# Mutating a minibinder against a MobA-like NTP transferase domain

The target was the MobA-like NTP transferase domain-containing protein from Marinimicrobia bacterium.

Target sequence: MNNKTIPATVFILIGGKSERFGFPKWKAKINNQTVLDKIWNACDIFENRVIVGKAKPHSISYPFIHDELNINAPINGLYTSLKNSKTDWVFLLSCDLPLIAKSVFETLWESKTENINAIIPKANGITQVTCGFYHKRMVPILENEIQNENYSLIKLLENINLHQINFGDDDHFINMNTQNDYNKIITMVH

Starting binder sequence: MPLTEAEERFLRDEFGDYAPTSARYLRKVVAEGTPEDRAATRAFLAQFGPPGAELFDRLVARLAQ

Here is the predicted structure of the unmutated complex.
């Protein structure tokens, strides 16, 4: 059995707006388990696991840090994560991917090569910027982009040493953005 | 249409800072949602116990008046 721990810290983002979903996505339940608990357990392969959000919900006992910037964009979560990580590599993960599994984390990590700043999957036709590895040396790049009010992670990734892995059509990357998405997911996984 | 004080309290207790967003979403779904949207939303709320499903049913009944 390969019981390797990935020498990285996963930062699980719960602070995003859920206007299309209407409720905190992390509290949605699949097979009697919240999405957050499900994702937390899938992430037990990482050296460290931390929740990132605006304020710590009373119902969460997991390690938690607050967003450092007053910016409603994923770049806030990424910056916060990189600044606070004990490891050089960070995995940024949103609760939009309720079916994400540790096999994805292993595949991405095993693809790591020298001199790259990020390892980002493409799946279901989408570059999954909140499901990928980022290296701490990106911090000065992020600070410059934030100073210039450039908040797009997609555009930032165009200008760095990016390693992208194509997963094609893959149900691990099903996005949950609406109540209809949730209903389809719970029907699918029964 | 406004939620009652008790309904707003349920949303605050369950969803904290998301409660205002959830209230706006519920009003929209009840008033303008498809049958699928309403059914999915009701099923979601039911996971937090009978008070969640009952809240949704009360909103639907109130709109019918």
């Amino acid at each position: 059995m390969n019981n390797k721990t990935i020498p990285a810290t996963v930062f699980i983002l719960i602070g995003g707006k859920s206007e299309r979903f209407g409720f905190p996505k992390w509290k949605a339940k699949i097979n009697n388990q919240t999405v957050l608990d499900k994702i937390w357990n899938a992430c037990d392969i990482f050296e460290n696991r931390v929740i990132v959000g605006k304020a710590k919900p009373h119902s969460i006992s997991y390690p938690f840090i607050h967003d450092e910037l007053n910016i409603n964009a994923p770049i806030n979560g990424l910056y916060t994560s990189l600044k606070n990580s004990k490891t050089d590599w960070v995995f940024l993960l949103s609760c939009d991917l309720p079916l994400i599994a540790k096999s994805v984390f292993e595949t991405l990590w095993e693809s790591k090569t020298e001199n790259i700043n990020a390892i980002i999957p493409k799946a279901n036709g989408i570059t999954q910027v909140t499901c990928g590895f980022y290296h701490k040396r990106m911090v000065p790049i992020l600070e410059n982009e934030i100073q210039n009010e450039n908040y797009s992670l997609i555009k930032l990734l165009e200008n760095i040493n990016l390693h992208q892995i194509n997963f094609g059509d893959d149900d691990h990357f099903i996005n949950m953005n609406t109540q209809n998405d949730y209903n389809k997911i719970i029907t699918m996984v029964h | 249409m406004p939620l009652t004080e008790a309904e707003e309290r349920f949303l605050r207790d369950e969803f904290g800072d998301y409660a205002p967003t959830s209230a706006r979403y519920l009003r929209k779904v009840v008033a303008e949602g498809t049958p699928e949207d309403r059914a999915a939303t009701r099923a979601f709320l039911a996971q937090f116990g009978p008070p969640g499903a009952e809240l949704f049913d009360r909103l639907v009944a109130r709109l019918a008046q």

All complex structures were predicted, and every effect on binding was computed from their interfaces rather than measured.

## 1. F44K

Bearing the F44K mutation, the binder was predicted to bind far less strongly than the starting design. In helix 3, the phenylalanine had nestled among target residues F21, F23, A28, Q179 and Y182. With lysine, the binder could not be placed reliably, probably because this largely nonpolar pocket offered little to compensate a buried charge. F44 was kept.

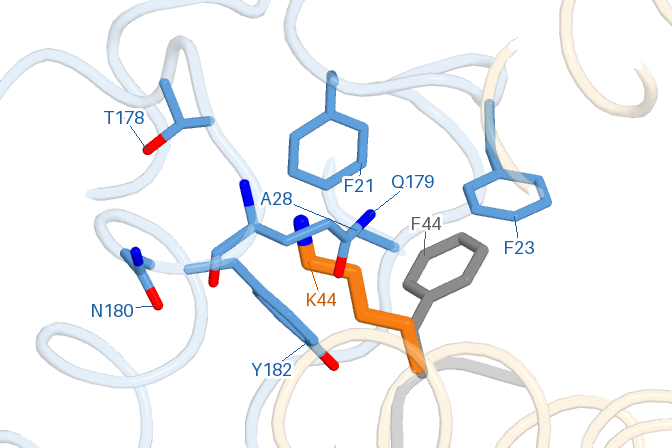
F44K laid onto the earlier design's pose, with the old side chain gray, the new one orange and target residues, including F21, F23, A28 and Y182, blue. Dashes in these pictures mark polar contacts in a single prediction; a bond that most other predictions lack is treated as absent in the text.

## 2. E36Q

Following E36Q, predicted binding was essentially unaltered. The glutamate in helix 3 had only grazed target N180, whereas glutamine formed a hydrogen bond to it. A bond at the rim of an interface competes with water, which may explain why it added so little. The starting design remained the best so far.

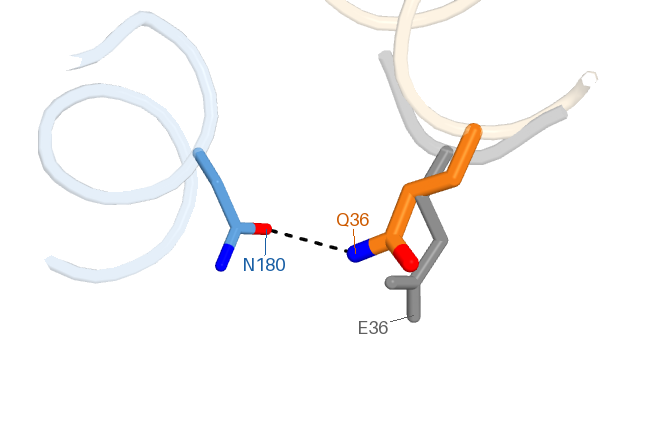
E36Q beside target N180.

## 3. S22A

The binder was changed by S22A, and what followed was a large computed loss of binding. Both side chains rested against target F23 from helix 2, but only serine hydrogen-bonded to the backbone of target G22. Its small hydroxyl probably helped pin the helix to this target loop, and serine stayed.

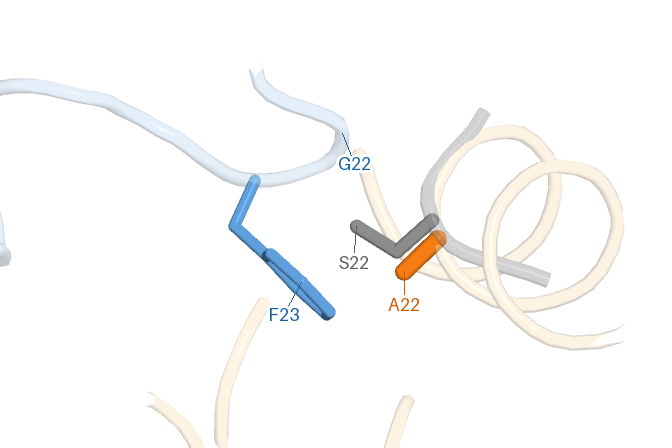
S22A with target G22 and F23.

## 4. Y25H and Q47Y

The mutant combining Y25H and Q47Y showed greatly reduced binding in the prediction. In helix 2, histidine kept the tyrosine's contacts with target G22 and F23 but lost F21. In helix 3, the new tyrosine reached target I186 but gave up the glutamine's hydrogen bonds to target Y182 and the K29 backbone. Either mutation could have caused the drop, and neither was retained.

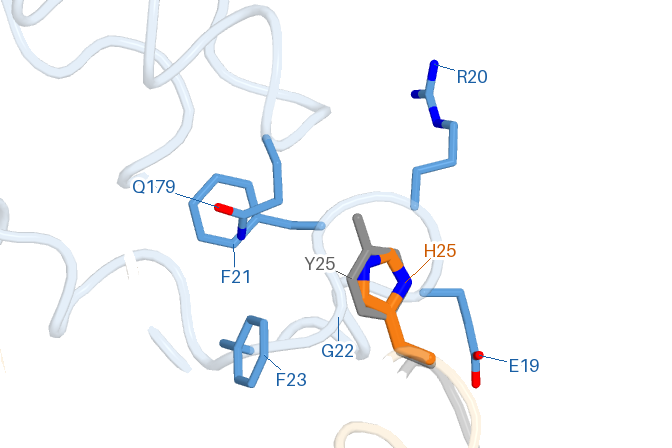
Y25H near target F21, G22 and F23.

## 5. A43Y

A43Y, compared with the best design so far, was predicted to enhance affinity. Alanine had made no lasting contact from helix 3, while tyrosine reached Y182 and I186 on a target helix. Binder Q47 meanwhile exchanged its hydrogen bond to target Y182 for one from its own backbone to target K29. Covering more nonpolar surface probably supplied the gain, and A43Y was carried forward.

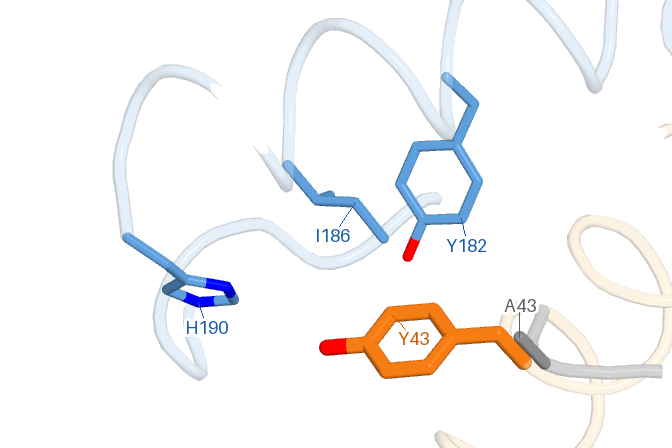
A43Y with target Y182, I186 and H190.

## 6. Y25I

The Y25I mutant was modelled as a much weaker binder than the best design so far. Tyrosine had spanned target F21, G22, F23 and Q179, whereas isoleucine met only G22. New interactions elsewhere, including a salt bridge from binder R24 to target E19, did not compensate. The shorter, branched side chain apparently could not replace a broad ring, so Y25 stayed.

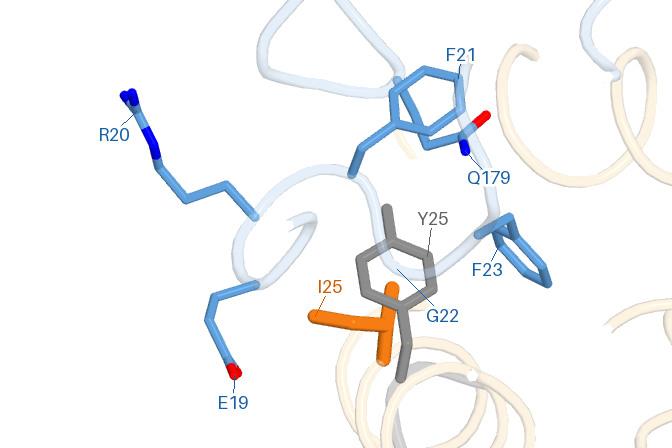
Y25I with target F21, G22, F23 and Q179.

## 7. F48K

Bearing F48K, the binder was expected to hold the target far less tightly. The helix 3 phenylalanine had leaned against target K27. Lysine instead hydrogen-bonded to that residue's backbone, and binder Q47 lost its backbone bond to target K29. Bringing a positive charge close to these target lysines may have cost more than the new bond repaid. The mutation was dropped.

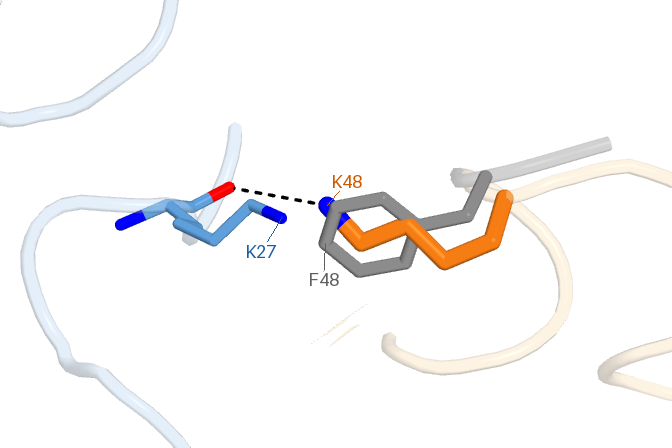
F48K beside target K27.

## 8. F48L

Following F48L, computed binding was about the same. Leucine made no persistent target contact, although binder F44 now touched target K27. Taken with F48K, this suggested that the ring at position 48 was dispensable if the side chain stayed nonpolar. With no clear gain, F48 was kept.

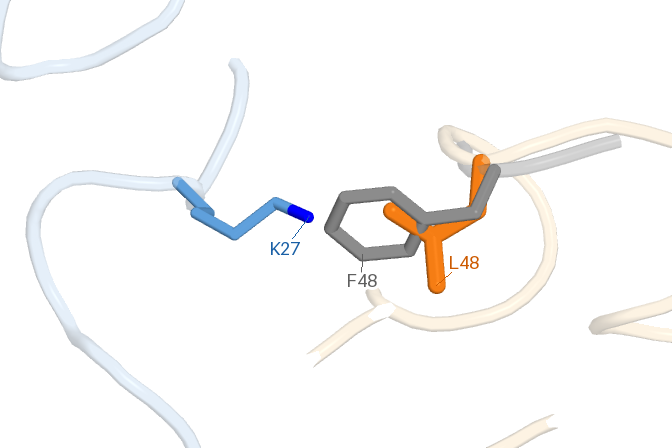
F48L beside target K27.

## 9. Y18K

The binder received Y18K, and the predicted result was a severe impairment of binding. In helix 2, tyrosine had lain against target S18 and P24, and lysine retained only P24. Aromatic rings stack well on proline, so a flexible, charged chain was probably a poor substitute. Y18 stayed.

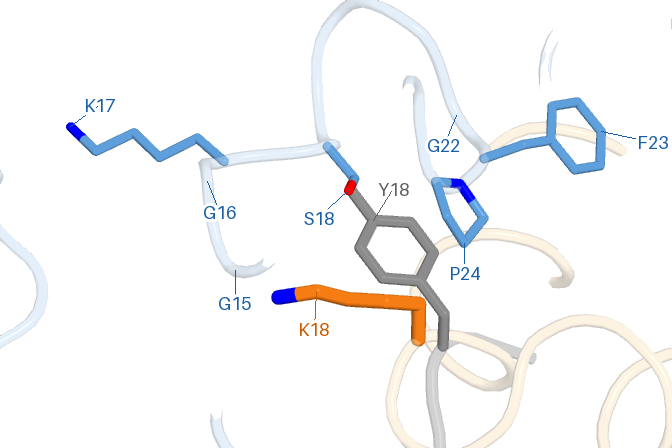
Y18K near target K17, S18, F23 and P24.

## 10. F15G and Y43I

The mutant carrying F15G and Y43I showed sharply reduced predicted binding. In helix 1, phenylalanine had contacted target F23, P24 and K27, while glycine scarcely reached P24. Isoleucine at position 43 only brushed the target helix where tyrosine had covered Y182 and I186. Both sites lost packing, and glycine can also destabilize a helix, so the blame could not be assigned. Both mutations were discarded.

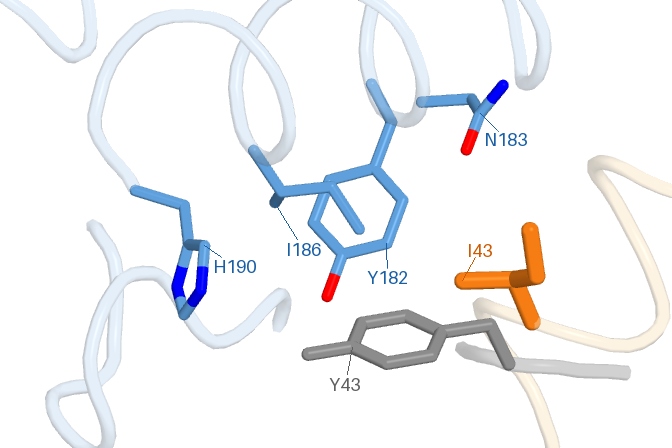
Y43I with target Y182, N183 and I186.

## 11. F44Y

F44Y was predicted to raise affinity over the best design so far. The ring kept its contacts with target F21, F23, A28 and Y182 and gained a hydrogen bond to the target P24 backbone. Binder D17 and Y18 also formed hydrogen bonds to target K17 and the F23 backbone, respectively. Unlike lysine, tyrosine apparently supplied a polar group while still filling the pocket. F44Y was carried forward alongside A43Y.

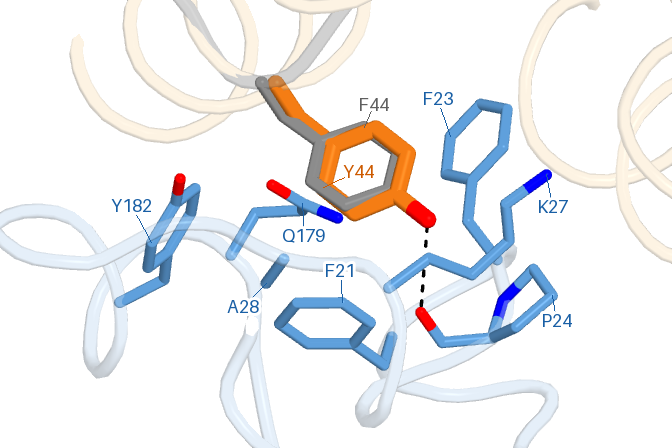
F44Y among target F21, F23, P24, A28 and Y182.

## 12. Y43A

The Y43A mutant was computed to be a far weaker binder than the best design so far. Restoring alanine removed the contacts with target Y182 and I186, and polar interactions made by binder D17, Y18 and R24 also disappeared. This reversal suggested that Y43 still mattered with Y44 beside it, and both were kept.

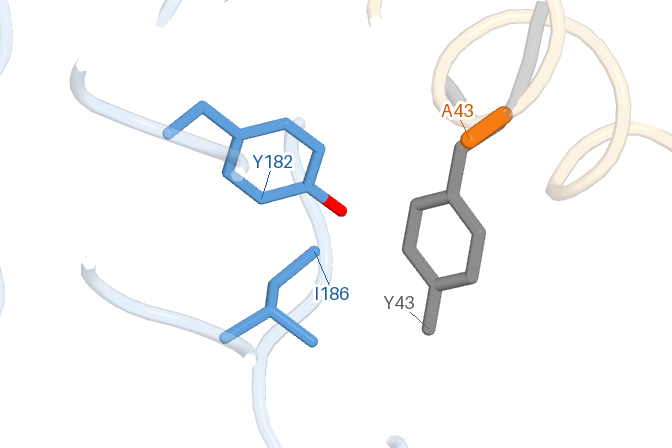
Y43A with target Y182 and I186.

## 13. A6E

Bearing A6E, the binder was predicted to bind with much the same strength. Neither alanine nor glutamate engaged the target from this helix 1 position, so the added charge presumably lay too far away to matter. The mutation was not adopted.

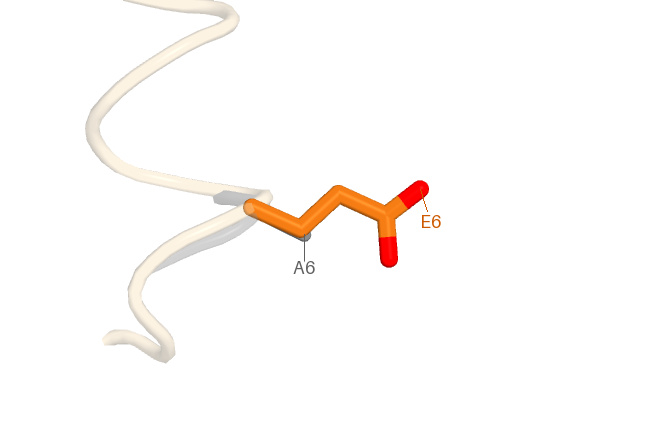
A6E, with no target residue close enough to be drawn.

## 14. E14Q and F56L

Following E14Q and F56L together, modelled binding was enhanced. In helix 1, glutamine kept the hydrogen bond from its own backbone to target K27 but lost the glutamate's salt bridge, and binder F48 also parted from K27. Position 56, in helix 4, had no stable target contact before or after. These contacts did not explain the gain. Both mutations were carried forward.

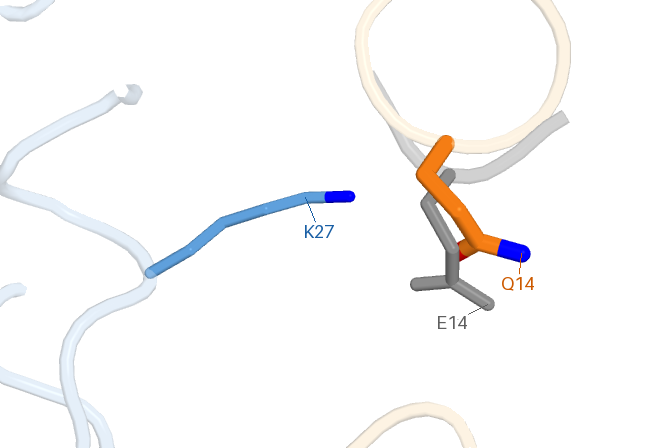
E14Q beside target K27.

## 15. R24K

The binder was changed by R24K, with no net effect on predicted binding. The helix 2 arginine had formed a salt bridge with target E19, which lysine hardly reached, and binder Y25 lost contact with target F21. The bridge seemed to contribute little, as is common for ion pairs exposed to water. R24 stayed.

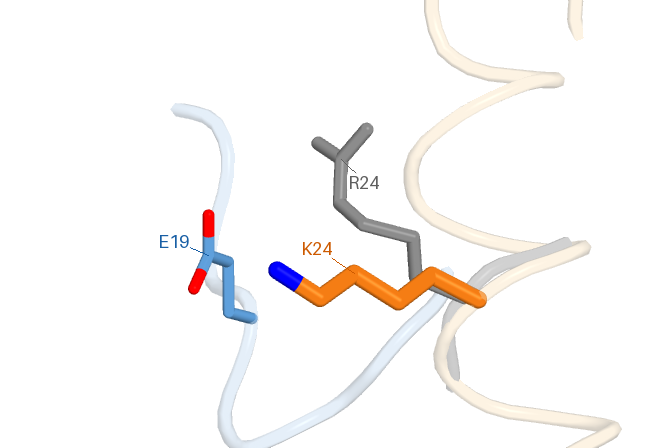
R24K beside target E19.

## 16. L45F

The L45F mutant showed much poorer computed binding. Both side chains contacted target F23 from helix 3. Although some packing was gained elsewhere, binder D17 and Y18 lost their hydrogen bonds to target K17 and the F23 backbone. The bulkier ring may have shifted the binder against the target loop. L45 was retained.

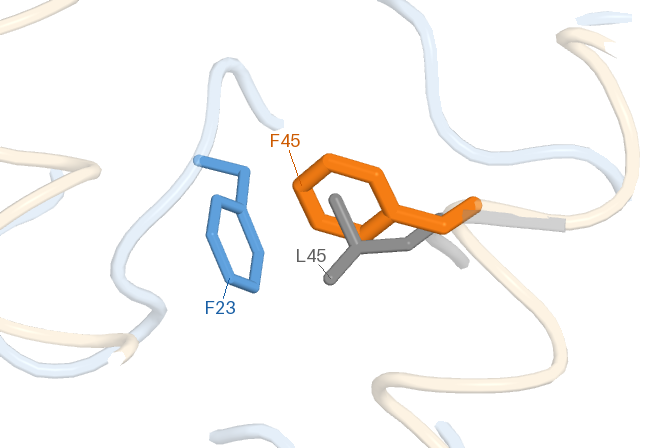
L45F beside target F23.

## 17. Q14E

Q14E, compared with the best design so far, was predicted to preserve affinity. The binder's backbone bond to target K27 persisted, and the salt bridge did not return. Because this reversal left L56 in place, it pointed to F56L as the likelier source of the earlier gain, perhaps through the binder's internal packing. Q14 was kept.

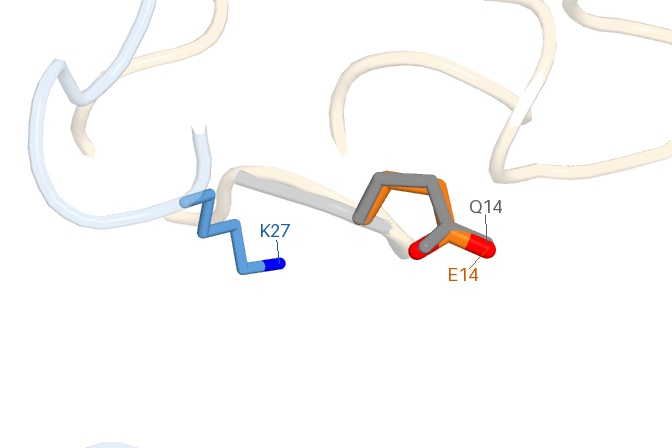
Q14E beside target K27.

## 18. R24H

The R24H mutant was about equal to the best design so far in predicted binding. Histidine lost the salt bridge to target E19 and found no regular partner in its place. This supported the inference from R24K that the bridge was dispensable. The mutation was not adopted.

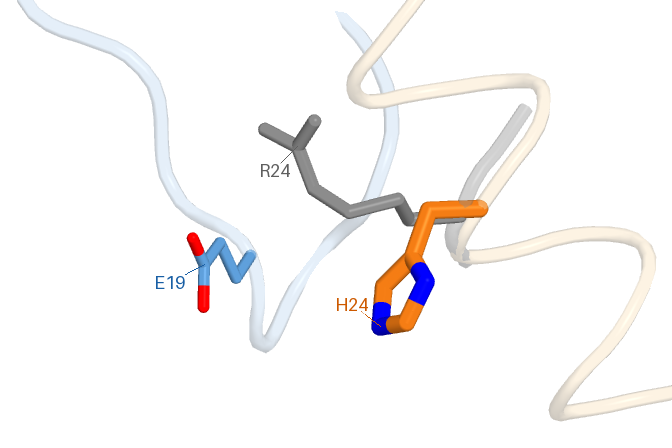
R24H beside target E19.

## What the target wants from a binder

The best design overall carried E14Q, A43Y, F44Y and F56L. Its interface was confidently modelled, and its predicted binding was far better than that of the starting design.

Final binder sequence: MPLTEAEERFLRDQFGDYAPTSARYLRKVVAEGTPEDRAATRYYLAQFGPPGAELLDRLVARLAQ

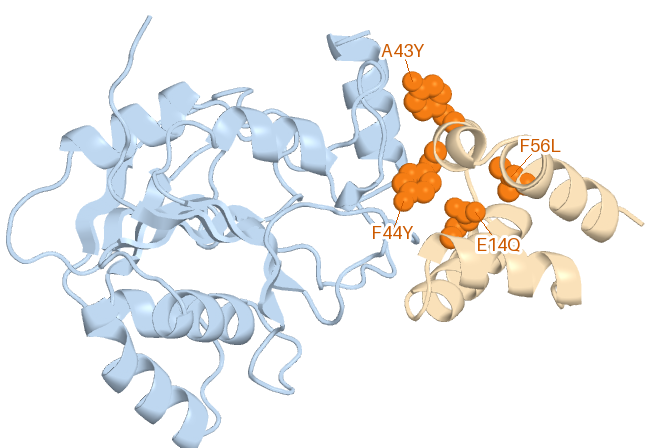
The final complex, with the target pale blue, the binder pale orange and the side chains changed by E14Q, A43Y, F44Y and F56L as orange spheres.

The predictions favored a binder that surrounded the target loop from F21 to P24 with aromatic and other nonpolar side chains. Tyrosine did best at binder position 44, filling the pocket while bonding to the target backbone. Tyrosines at 18 and 25, a hydrogen-bonding serine at 22 and leucine at 45 were also preferred. Binder F15 covered the same loop, though it was never changed alone. Tyrosine at 43 extended the interface onto target Y182 and I186, and position 48 accepted either phenylalanine or leucine.

The predictions disfavored lysine at binder positions 18, 44 and 48, smaller side chains at 25 and 43, loss of the hydroxyl at 22 and a bulky ring at 45. The single mutations tried at 6, 14, 24 and 36 mattered little. Overall, they favored well-fitted rings and selected hydrogen bonds to the target loop's backbone over peripheral salt bridges.